# A nanobody against a streptococcal NUDIX hydrolase

This site on a Streptococcus NUDIX hydrolase posed a problem of mixed charge. Glutamates lay near arginines and lysines, among aromatic side chains and exposed backbone, so a charged group that suited one neighbour could repel the next. Every structure and binding outcome described here was computed, not measured.

Target sequence: MANNDFRHERNKTVFGVRGSAIIIENNQLLTYYNEEKKTYYLPGGAIEIGESTKEAIKREVMEELGIACQVSDLLFVVENEFSLSKKNFHNIEFHYAVTLLESAPNDIFEDGNLPIKWLAINDLASYNLNPGFLKEALLHPQTTLQHIVNLNKKQ

Starting nanobody: EVQLVESGGGLVQPGGSLRLSCAASGFTISDYLIAWFRQAPGKEREGVSGIDDLYDNTYYADSVKGRFTISSDNAKNTVYLQMNSLRPEDTAVYYCARGRPPRRNALRPSIYDYWGKGTLVTVSS

This is the structural model for those sequences.
């Protein structure tokens, strides 16, 4: 009940561990669309202290979709730096292959403004999908775990 | 000790405005999803609006989009709900709640672990 997220802030940088669910059905990736930011995101969230990454993914999928799932292969481990508002983030992210045990709805709106959108894998490059590495990585899946480094660089 | 204290409720005519405040203590609001719920007499509690300040996300029920605006002031550890164009059906006790920030379904009561005592808003001519 208390927030036990594996997260800490030091010097305006937030450090954390997060998990994401890669759910692919009929060659389409399950995402959420944030209309305000015009951005697509994966299901997922912060890992809680004392929770395995697989447990966290199961919990997040149930919380966000209301659907039980099977968590299988760890596909990516990501070092992800980015900035939002006035804080910097440095996350370690675990991306798992996930299979839903019930049918998920297509393109529906829910209260809270984050409708589910299924994106064709072959068309990912045309969407503002976070994290961006997914656009290429999911087109060319590998049989081994990939380590992705996405450092925040000056523009 | 965790506390959420709502204020700003009152009687207002249809078309009027009110600003609700939720002052938090015992935790930092930017670590949580903070949301407003409301419950009218004889009705089930429903989500109104939420804010995840850490990730810059806001959430609104369809019934209040364009009329209500949620915001935060981290220096005061306070979340606000600006309610404009109020209607009689907005009459309810409004509750502030805190929960863990999911990316979706943020206005579900089950993800909130602490609730304020509420403030009454009455919209009547």
């Amino acid at each position: 009940m208390a927030n036990n997220d594996f997260r800490h802030e030091r010097n305006k940088t937030v450090f954390g561990v997060r998990g994401s669910a890669i759910i692919i059905e009929n060659n389409q990736l399950l995402t959420y669309y944030n209309e305000e930011k015009k951005t697509y995101y994966l299901p997922g969230g912060a890992i809680e202290i004392g929770e395995s990454t697989k447990e966290a993914i199961k919990r997040e999928v149930m919380e966000e979709l209301g659907i039980a799932c099977q968590v299988s292969d760890l596909l990516f481990v990501v070092e992800n730096e980015f900035s939002l508002s006035k804080k910097n983030f440095h996350n370690i992210e675990f991306h798992y292959a996930v299979t839903l045990l019930e049918s998920a709805p297509n393109d529906i709106f829910e209260d809270g403004n984050l409708p589910i959108k299924w994106l064709a894998i072959n068309d990912l490059a045309s969407y503002n999908l976070n994290p961006g590495f997914l656009k290429e990585a999911l087109l060319h899946p590998q049989t081994t775990l990939q380590h992705i480094v996405n450092l925040n660089k000056k523009q | 000790e965790v506390q959420l204290v709502e204020s700003g409720g009152g009687l207002v005519q249809p078309g009027g405005s009110l600003r609700l405040s939720c002052a938090a203590s015992g935790f930092t609001i930017s670590d949580y999803l903070i949301a407003w719920f409301r419950q009218a007499p004889g009705k089930e509690r429903e989500g109104v609006s939420g804010i995840d300040d850490l990730y810059d996300n806001t959430y609104y029920a369809d019934s209040v989009k364009g009329r209500f605006t949620i915001s935060s002031d981290n220096a005061k550890n306070t979340v606000y709900l600006q309610m404009n164009s109020l209607r009689p059906e907005d009459t309810a006790v409004y509750y502030c709640a805190r929960g863990r920030p999911p990316r979706r379904n943020a206005l579900r009561p089950s993800i909130y672990d602490y609730w304020g005592k509420g403030t009454l808003v009455t919209v009547s001519s």

Numbering ran sequentially along each chain, with no antibody scheme. A script chose the mutations, all in the binder, and each variant was built on and compared with the best design so far.

## p.Tyr32Asn/p.Arg100Leu

Binder Tyr32, in CDR1, contacted target Asn3, while Arg100, in CDR3, formed salt bridges with target Glu48, Glu60 and Glu63. The variant was predicted to impair binding and was dropped. Neither replacement held a steady contact, and the pose shifted. Removing a cation from this acidic patch probably contributed.

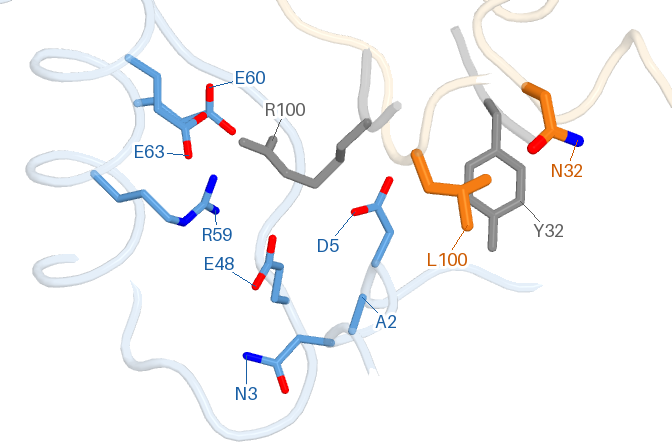
p.Tyr32Asn/p.Arg100Leu near target Asn3, Glu48, Glu60 and Glu63, with old side chains gray, new ones orange and target residues blue. These views use one predicted model apiece and draw its polar contacts as dashes; the description keeps to bonds found in a majority of the models.

## p.Tyr59Asn/p.Arg100Tyr/p.Arg103Glu

Tyr59, in CDR2, rested on target Leu114, Arg100 faced the glutamates, and Arg103, in CDR3, hydrogen-bonded to the backbone of target Leu42. A large predicted loss followed. No reliable pose emerged, though exchanging two cations for a neutral ring and an anion plausibly mismatched the acidic surface.

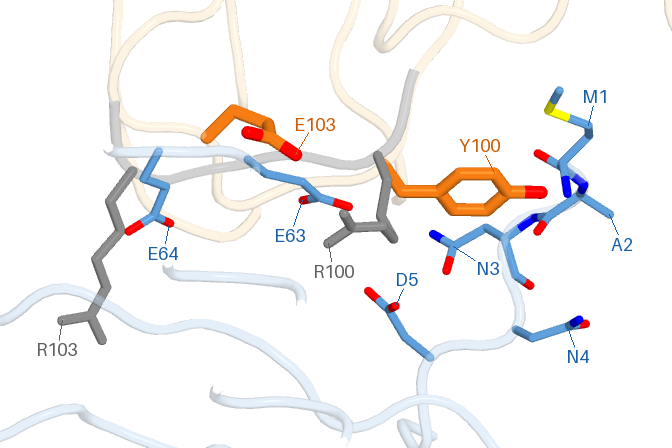
p.Arg100Tyr/p.Arg103Glu, laid onto the earlier pose, near target Asp5, Glu63 and Glu64.

## p.Asp56Glu/p.Pro102Arg

Asp56, in CDR2, hydrogen-bonded to target Lys37 and Ser85; Pro102, in CDR3, only grazed target Glu64. This pair was predicted to improve binding and was carried forward. The longer Glu56 kept those bonds, packed against target Leu84 and Ser85, and reached the Lys86 backbone. Arg102 paired with target Glu63. Either mutation could have helped.

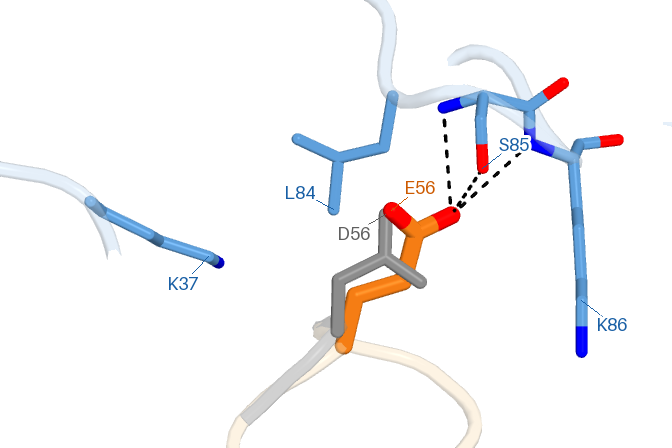
p.Asp56Glu beside target Lys37, Leu84, Ser85 and Lys86.

## p.Tyr32Ile/p.Arg100Trp/p.Ala106Arg

Binder Tyr32 lay against target Ala2 and Asn3, Arg100 now paired with target Asp5 and Glu48, and Ala106, in CDR3, brushed target Asn113. The result was a poorer predicted binder. Ile32 lost contact, Arg106 added little, and Trp100 lay on target Asn3, where packing apparently could not replace ion pairing.

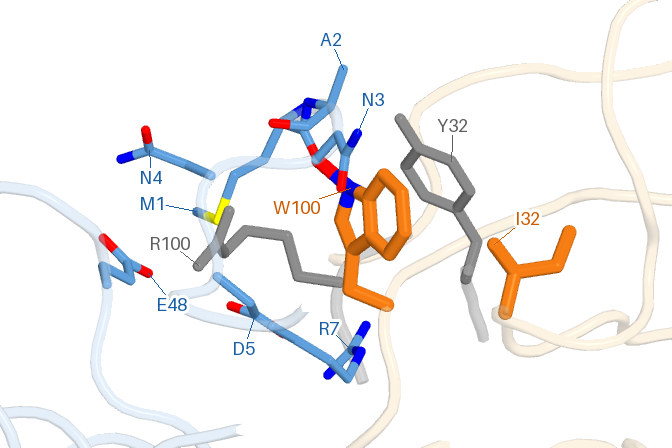
p.Tyr32Ile/p.Arg100Trp near target Ala2, Asn3, Asp5 and Glu48.

## p.Tyr32Val/p.Arg98Ala

Binder Tyr32 hydrogen-bonded to the backbone of target Asn3, while Arg98, in CDR3, scarcely reached target Met1 and Ala2. The pair was predicted to be tolerated, with no clear change, and was not adopted. Val32 and binder Tyr114 settled against target Met1, suggesting that this terminus accepted alternative packing.

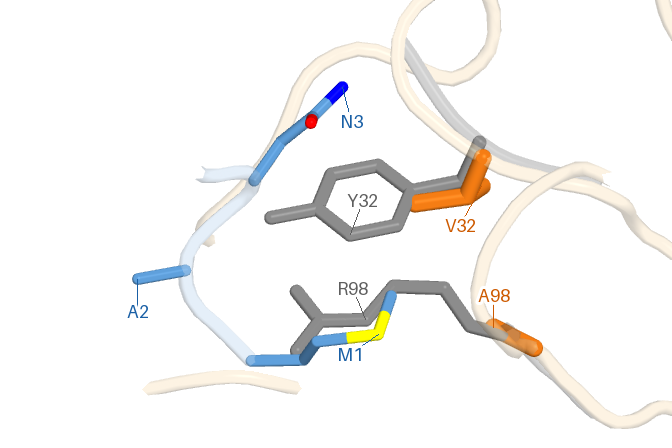
p.Tyr32Val/p.Arg98Ala beside target Met1, Ala2 and Asn3.

## p.Tyr32Met/p.Arg104Ser/p.Arg108Met

Binder Tyr32 met the target's N-terminus. In CDR3, Arg104 packed against target Tyr32, Glu64, Asn113 and Ile116 and bonded to the Glu64 and Leu114 backbones, while Arg108 paired with target Glu110. The mutations were predicted to diminish binding. Met32 still touched target Asn3, but Met108 lost the salt bridge, and Ser104 seemed too short to reach target Leu114 and Ile116.

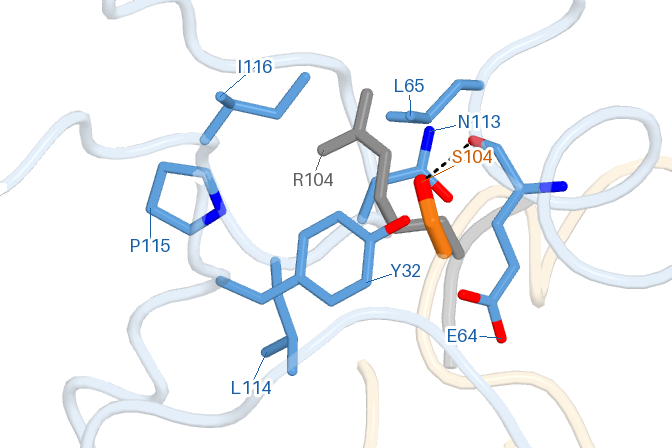
p.Arg104Ser among target Tyr32, Glu64, Asn113, Leu114 and Ile116.

## p.Glu56Tyr/p.Arg103Asn

Glu56 hydrogen-bonded to target Lys37, Ser85 and Lys86, and Arg103 to the target Leu42 backbone. Together the replacements gave a predicted loss. Tyr56 kept the packing but none of the hydrogen bonds, and Asn103 bonded to target Gly44 and Glu64 instead. Either disruption could have been responsible.

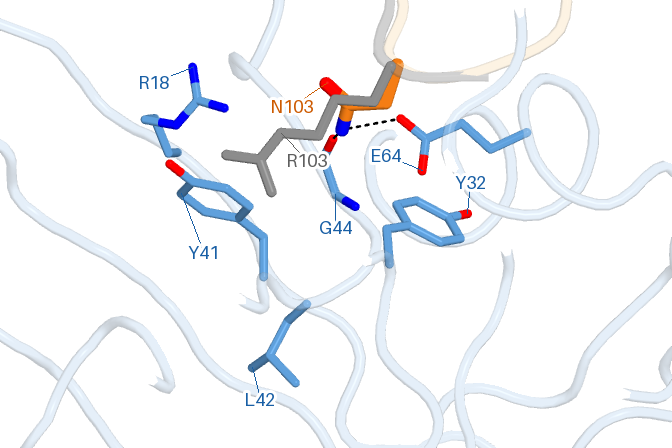
p.Arg103Asn near target Tyr32, Leu42, Gly44 and Glu64.

## p.Arg102Ser/p.Ile111Gln

Arg102 paired with target Glu63; Ile111, in CDR3, had no lasting target contact. This variant was predicted to boost binding and became the best design so far. Ser102 merely grazed target Glu64 and Gln111 made no steady contact, so any benefit was probably indirect. Binder Arg103 gained hydrogen bonds to target Ser20 and the Pro43 backbone, perhaps because the loop settled differently.

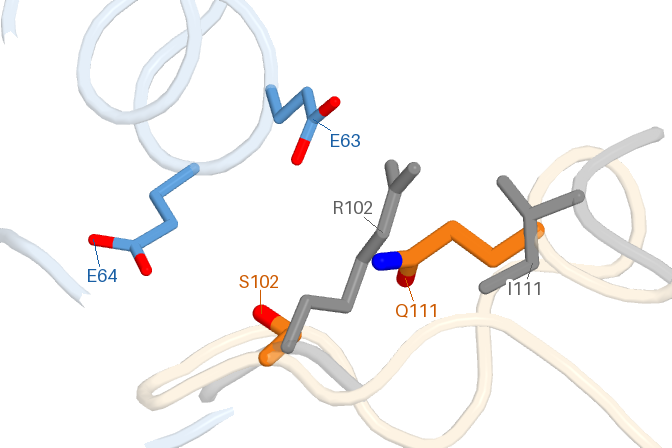
p.Arg102Ser/p.Ile111Gln with target Glu63 and Glu64.

## p.Glu56Asp/p.Ser102Pro/p.Gln111Asn

Glu56 lay along target residues 84 to 86, Ser102 skimmed target Glu64, and Gln111 had no steady partner. The combination was predicted to be severely damaging. Asp56 lost its packing and the bond to target Lys86, Pro102 pressed on target Glu63 and Glu64, and CDR1 lost contacts with target Asn3. Shorter reach and a stiffer loop may both have mattered.

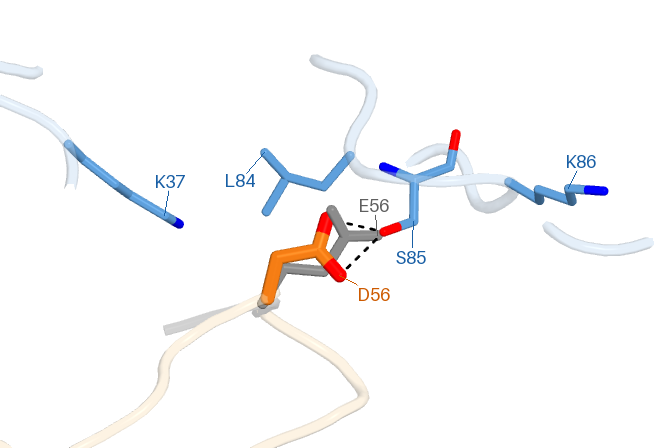
p.Glu56Asp beside target Lys37, Leu84, Ser85 and Lys86.

## p.Ser30Tyr/p.Arg104His

Ser30, in CDR1, lightly touched target Arg7 and Lys87. Arg104 bonded to the backbones of target Glu64 and Leu114 and paired with target Asp107. Binding was predicted to be greatly impaired. Tyr30 only grazed target Glu9. His104 retained much of the packing but lost the Glu64 bond and the salt bridge, probably lacking arginine's reach and dependable charge.

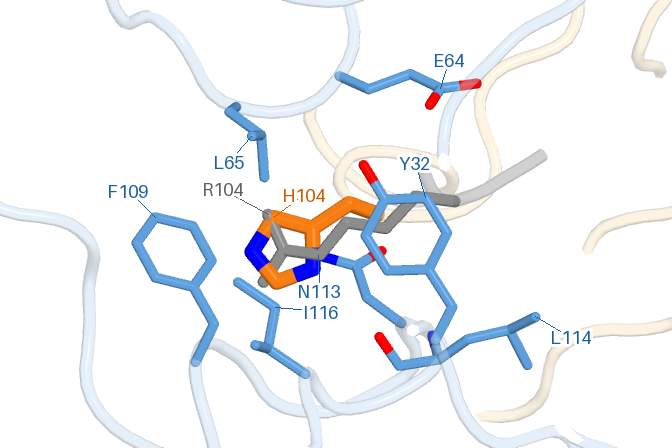
p.Arg104His among target Tyr32, Glu64, Leu114 and Ile116.

## p.Arg104Lys/p.Pro109Leu/p.Asp113Val

Within CDR3, Arg104 linked target Glu64 and Leu114, Pro109 had no steady partner, and Asp113 contacted target Met1. The variant was a far poorer predicted binder, and no credible pose was found. Lysine preserved the charge without arginine's broad hydrogen-bonding group, but the other mutations could equally have disturbed the loop.

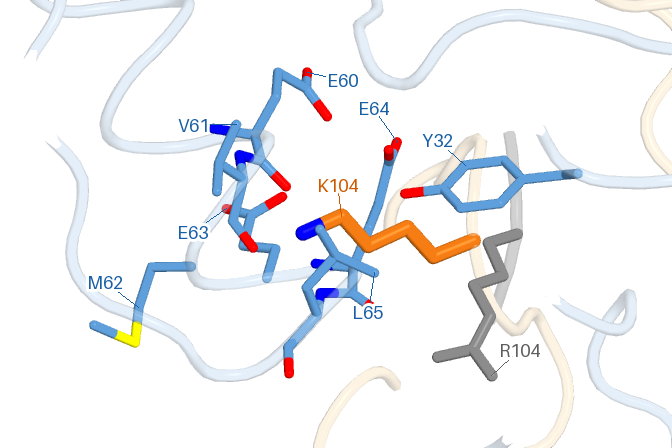
p.Arg104Lys, laid onto the earlier pose, near target Tyr32, Glu63 and Glu64.

## p.Asp53Tyr/p.Arg103Ser

Asp53, in CDR2, paired with target Lys86, while Arg103 bonded to target Ser20 and the backbone from Leu42 to Gly44. The outcome was a predicted loss. Tyr53 only packed on the lysine, and Ser103 kept just the Gly44 bond and packing on target Tyr32. Both lost polar contacts, a likely cost.

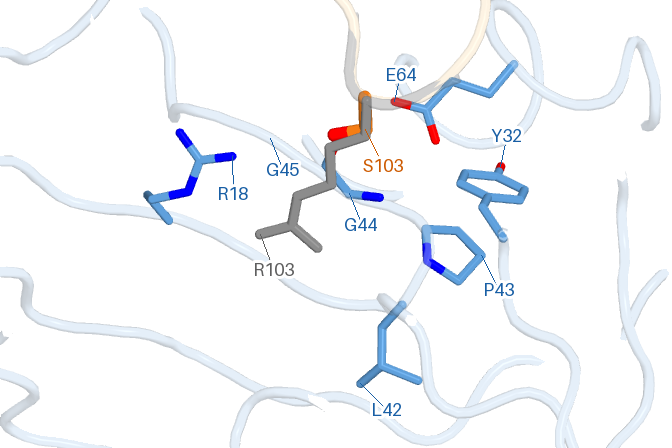
p.Arg103Ser near target Tyr32, Leu42, Pro43 and Gly44.

## p.Tyr32Arg/p.Tyr55Arg

Binder Tyr32 contacted target Asn3. Tyr55, in CDR2, packed against target Arg18, Phe82 and Phe89 and hydrogen-bonded to Arg18. Introducing the arginines was predicted to diminish binding. Arg32 stayed on the target's N-terminus, but Arg55 gave up the aromatic packing and faced target Arg7 and Arg18, which presumably repelled it.

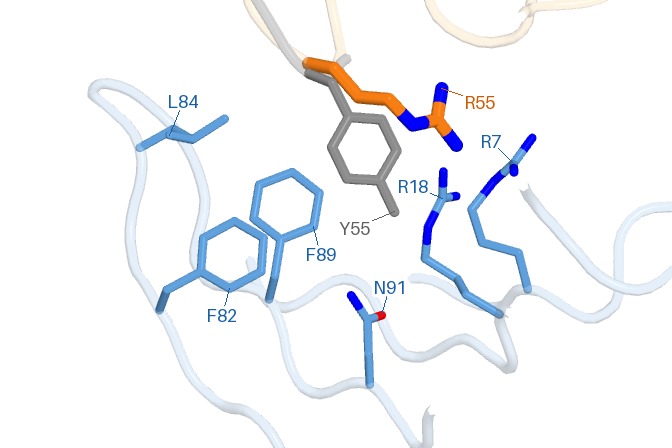
p.Tyr55Arg among target Arg7, Arg18, Phe82 and Phe89.

## p.Tyr32Glu/p.Tyr55Phe

The same binder tyrosines were replaced, Tyr32 leaning on target Asn3 and Tyr55 bonding to target Arg18. This variant was a poorer predicted binder. Glu32 made only glancing contact, and Phe55 kept target Phe89 but lost Arg18 and Phe82. The hydroxyl may have positioned the ring, although its effect was not isolated.

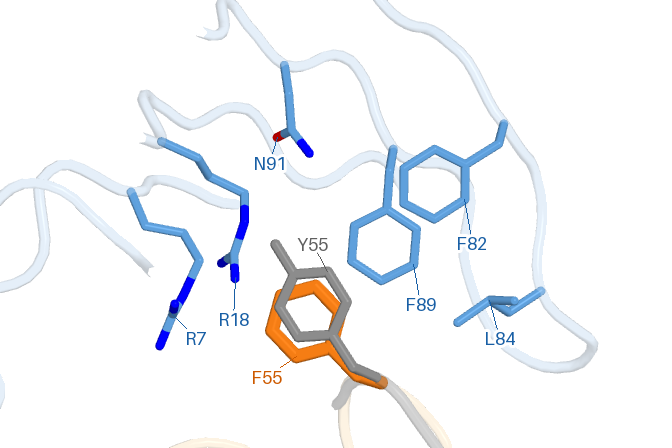
p.Tyr55Phe among target Arg18, Phe82 and Phe89.

## p.Ser30Asp/p.Asn105Gly/p.Tyr112Leu

Ser30 sat at the edge of target Lys87. In CDR3, Asn105 hydrogen-bonded to target Glu63, Glu64 and Asn113, and Tyr112 had no steady partner. The set was predicted to be advantageous and was kept. Asp30 paired with target Lys87 despite nearby Glu9, while Leu112 stayed out of contact. Gly105 gave up those bonds, but binder Leu107 and Arg108 gained others, to target Asn113 and Glu64 respectively. Glycine may have let the loop reseat, though no mutation could be credited alone.

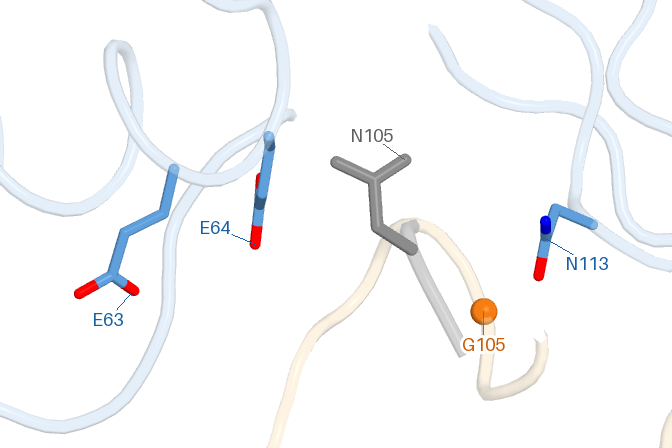
p.Asn105Gly beside target Glu63, Glu64 and Asn113.

## p.Pro101Gly/p.Arg103Lys/p.Gly105Leu

In CDR3, Pro101 brushed target Asn3 and Asp5, Arg103 bonded to target Ser20, Leu42 and Pro43, and Gly105 skimmed target Asn113. The mutations were predicted to impair binding. Gly101 lost contact and Leu105 packed against target Glu64 and Asn113. Lys103 lost the Ser20 and Pro43 bonds, suggesting that charge alone was insufficient.

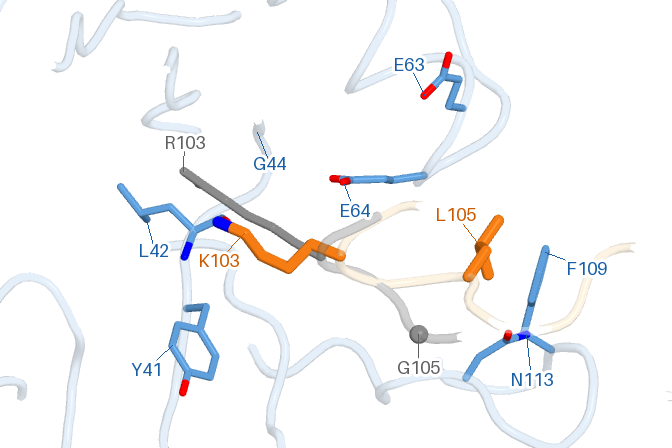
p.Arg103Lys/p.Gly105Leu near target Tyr41, Leu42, Glu64 and Asn113.

## The final design

The best design overall carried p.Ser30Asp/p.Asp56Glu/p.Pro102Ser/p.Asn105Gly/p.Ile111Gln/p.Tyr112Leu. It was a far better predicted binder than the start, with a confidently modelled interface.

Final sequence: EVQLVESGGGLVQPGGSLRLSCAASGFTIDDYLIAWFRQAPGKEREGVSGIDDLYENTYYADSVKGRFTISSDNAKNTVYLQMNSLRPEDTAVYYCARGRPSRRGALRPSQLDYWGKGTLVTVSS

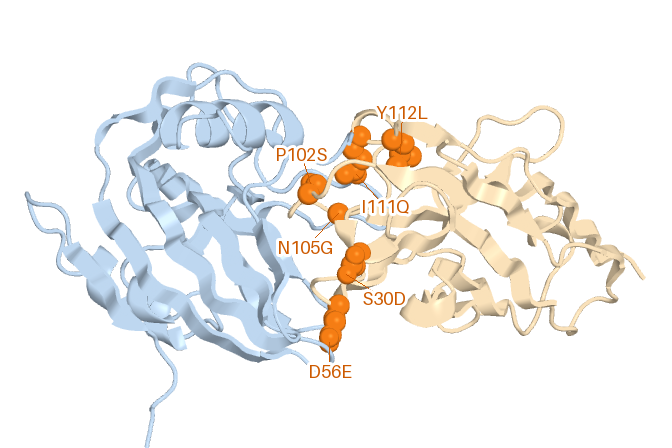
The final complex, with the target pale blue, the binder pale orange and side chains differing from the start as orange spheres.

## What the target asked of a binder

The predictions favored arginines at binder positions 100, 103 and 104. Arg100 met target Glu48 and Glu63, Arg103 reached target Ser20 and the Leu42 and Pro43 backbone, and Arg104 spanned target Glu64 and Leu114. Every variant replacing one was a predicted loss, even with lysine, though other mutations always accompanied the change.

Across the site, the models favored binder Tyr55 against target Arg18, Phe82 and Phe89, with acidic side chains at binder positions 30, 53 and 56 along target residues 84 to 87, preferably glutamate at 56. Small residues at binder 102 and 105 accompanied predicted gains, and position 32 showed some latitude. The predictions argued against removing the three arginines, placing a cation at 55, or assuming that a conservative replacement would preserve a hydrogen-bond network.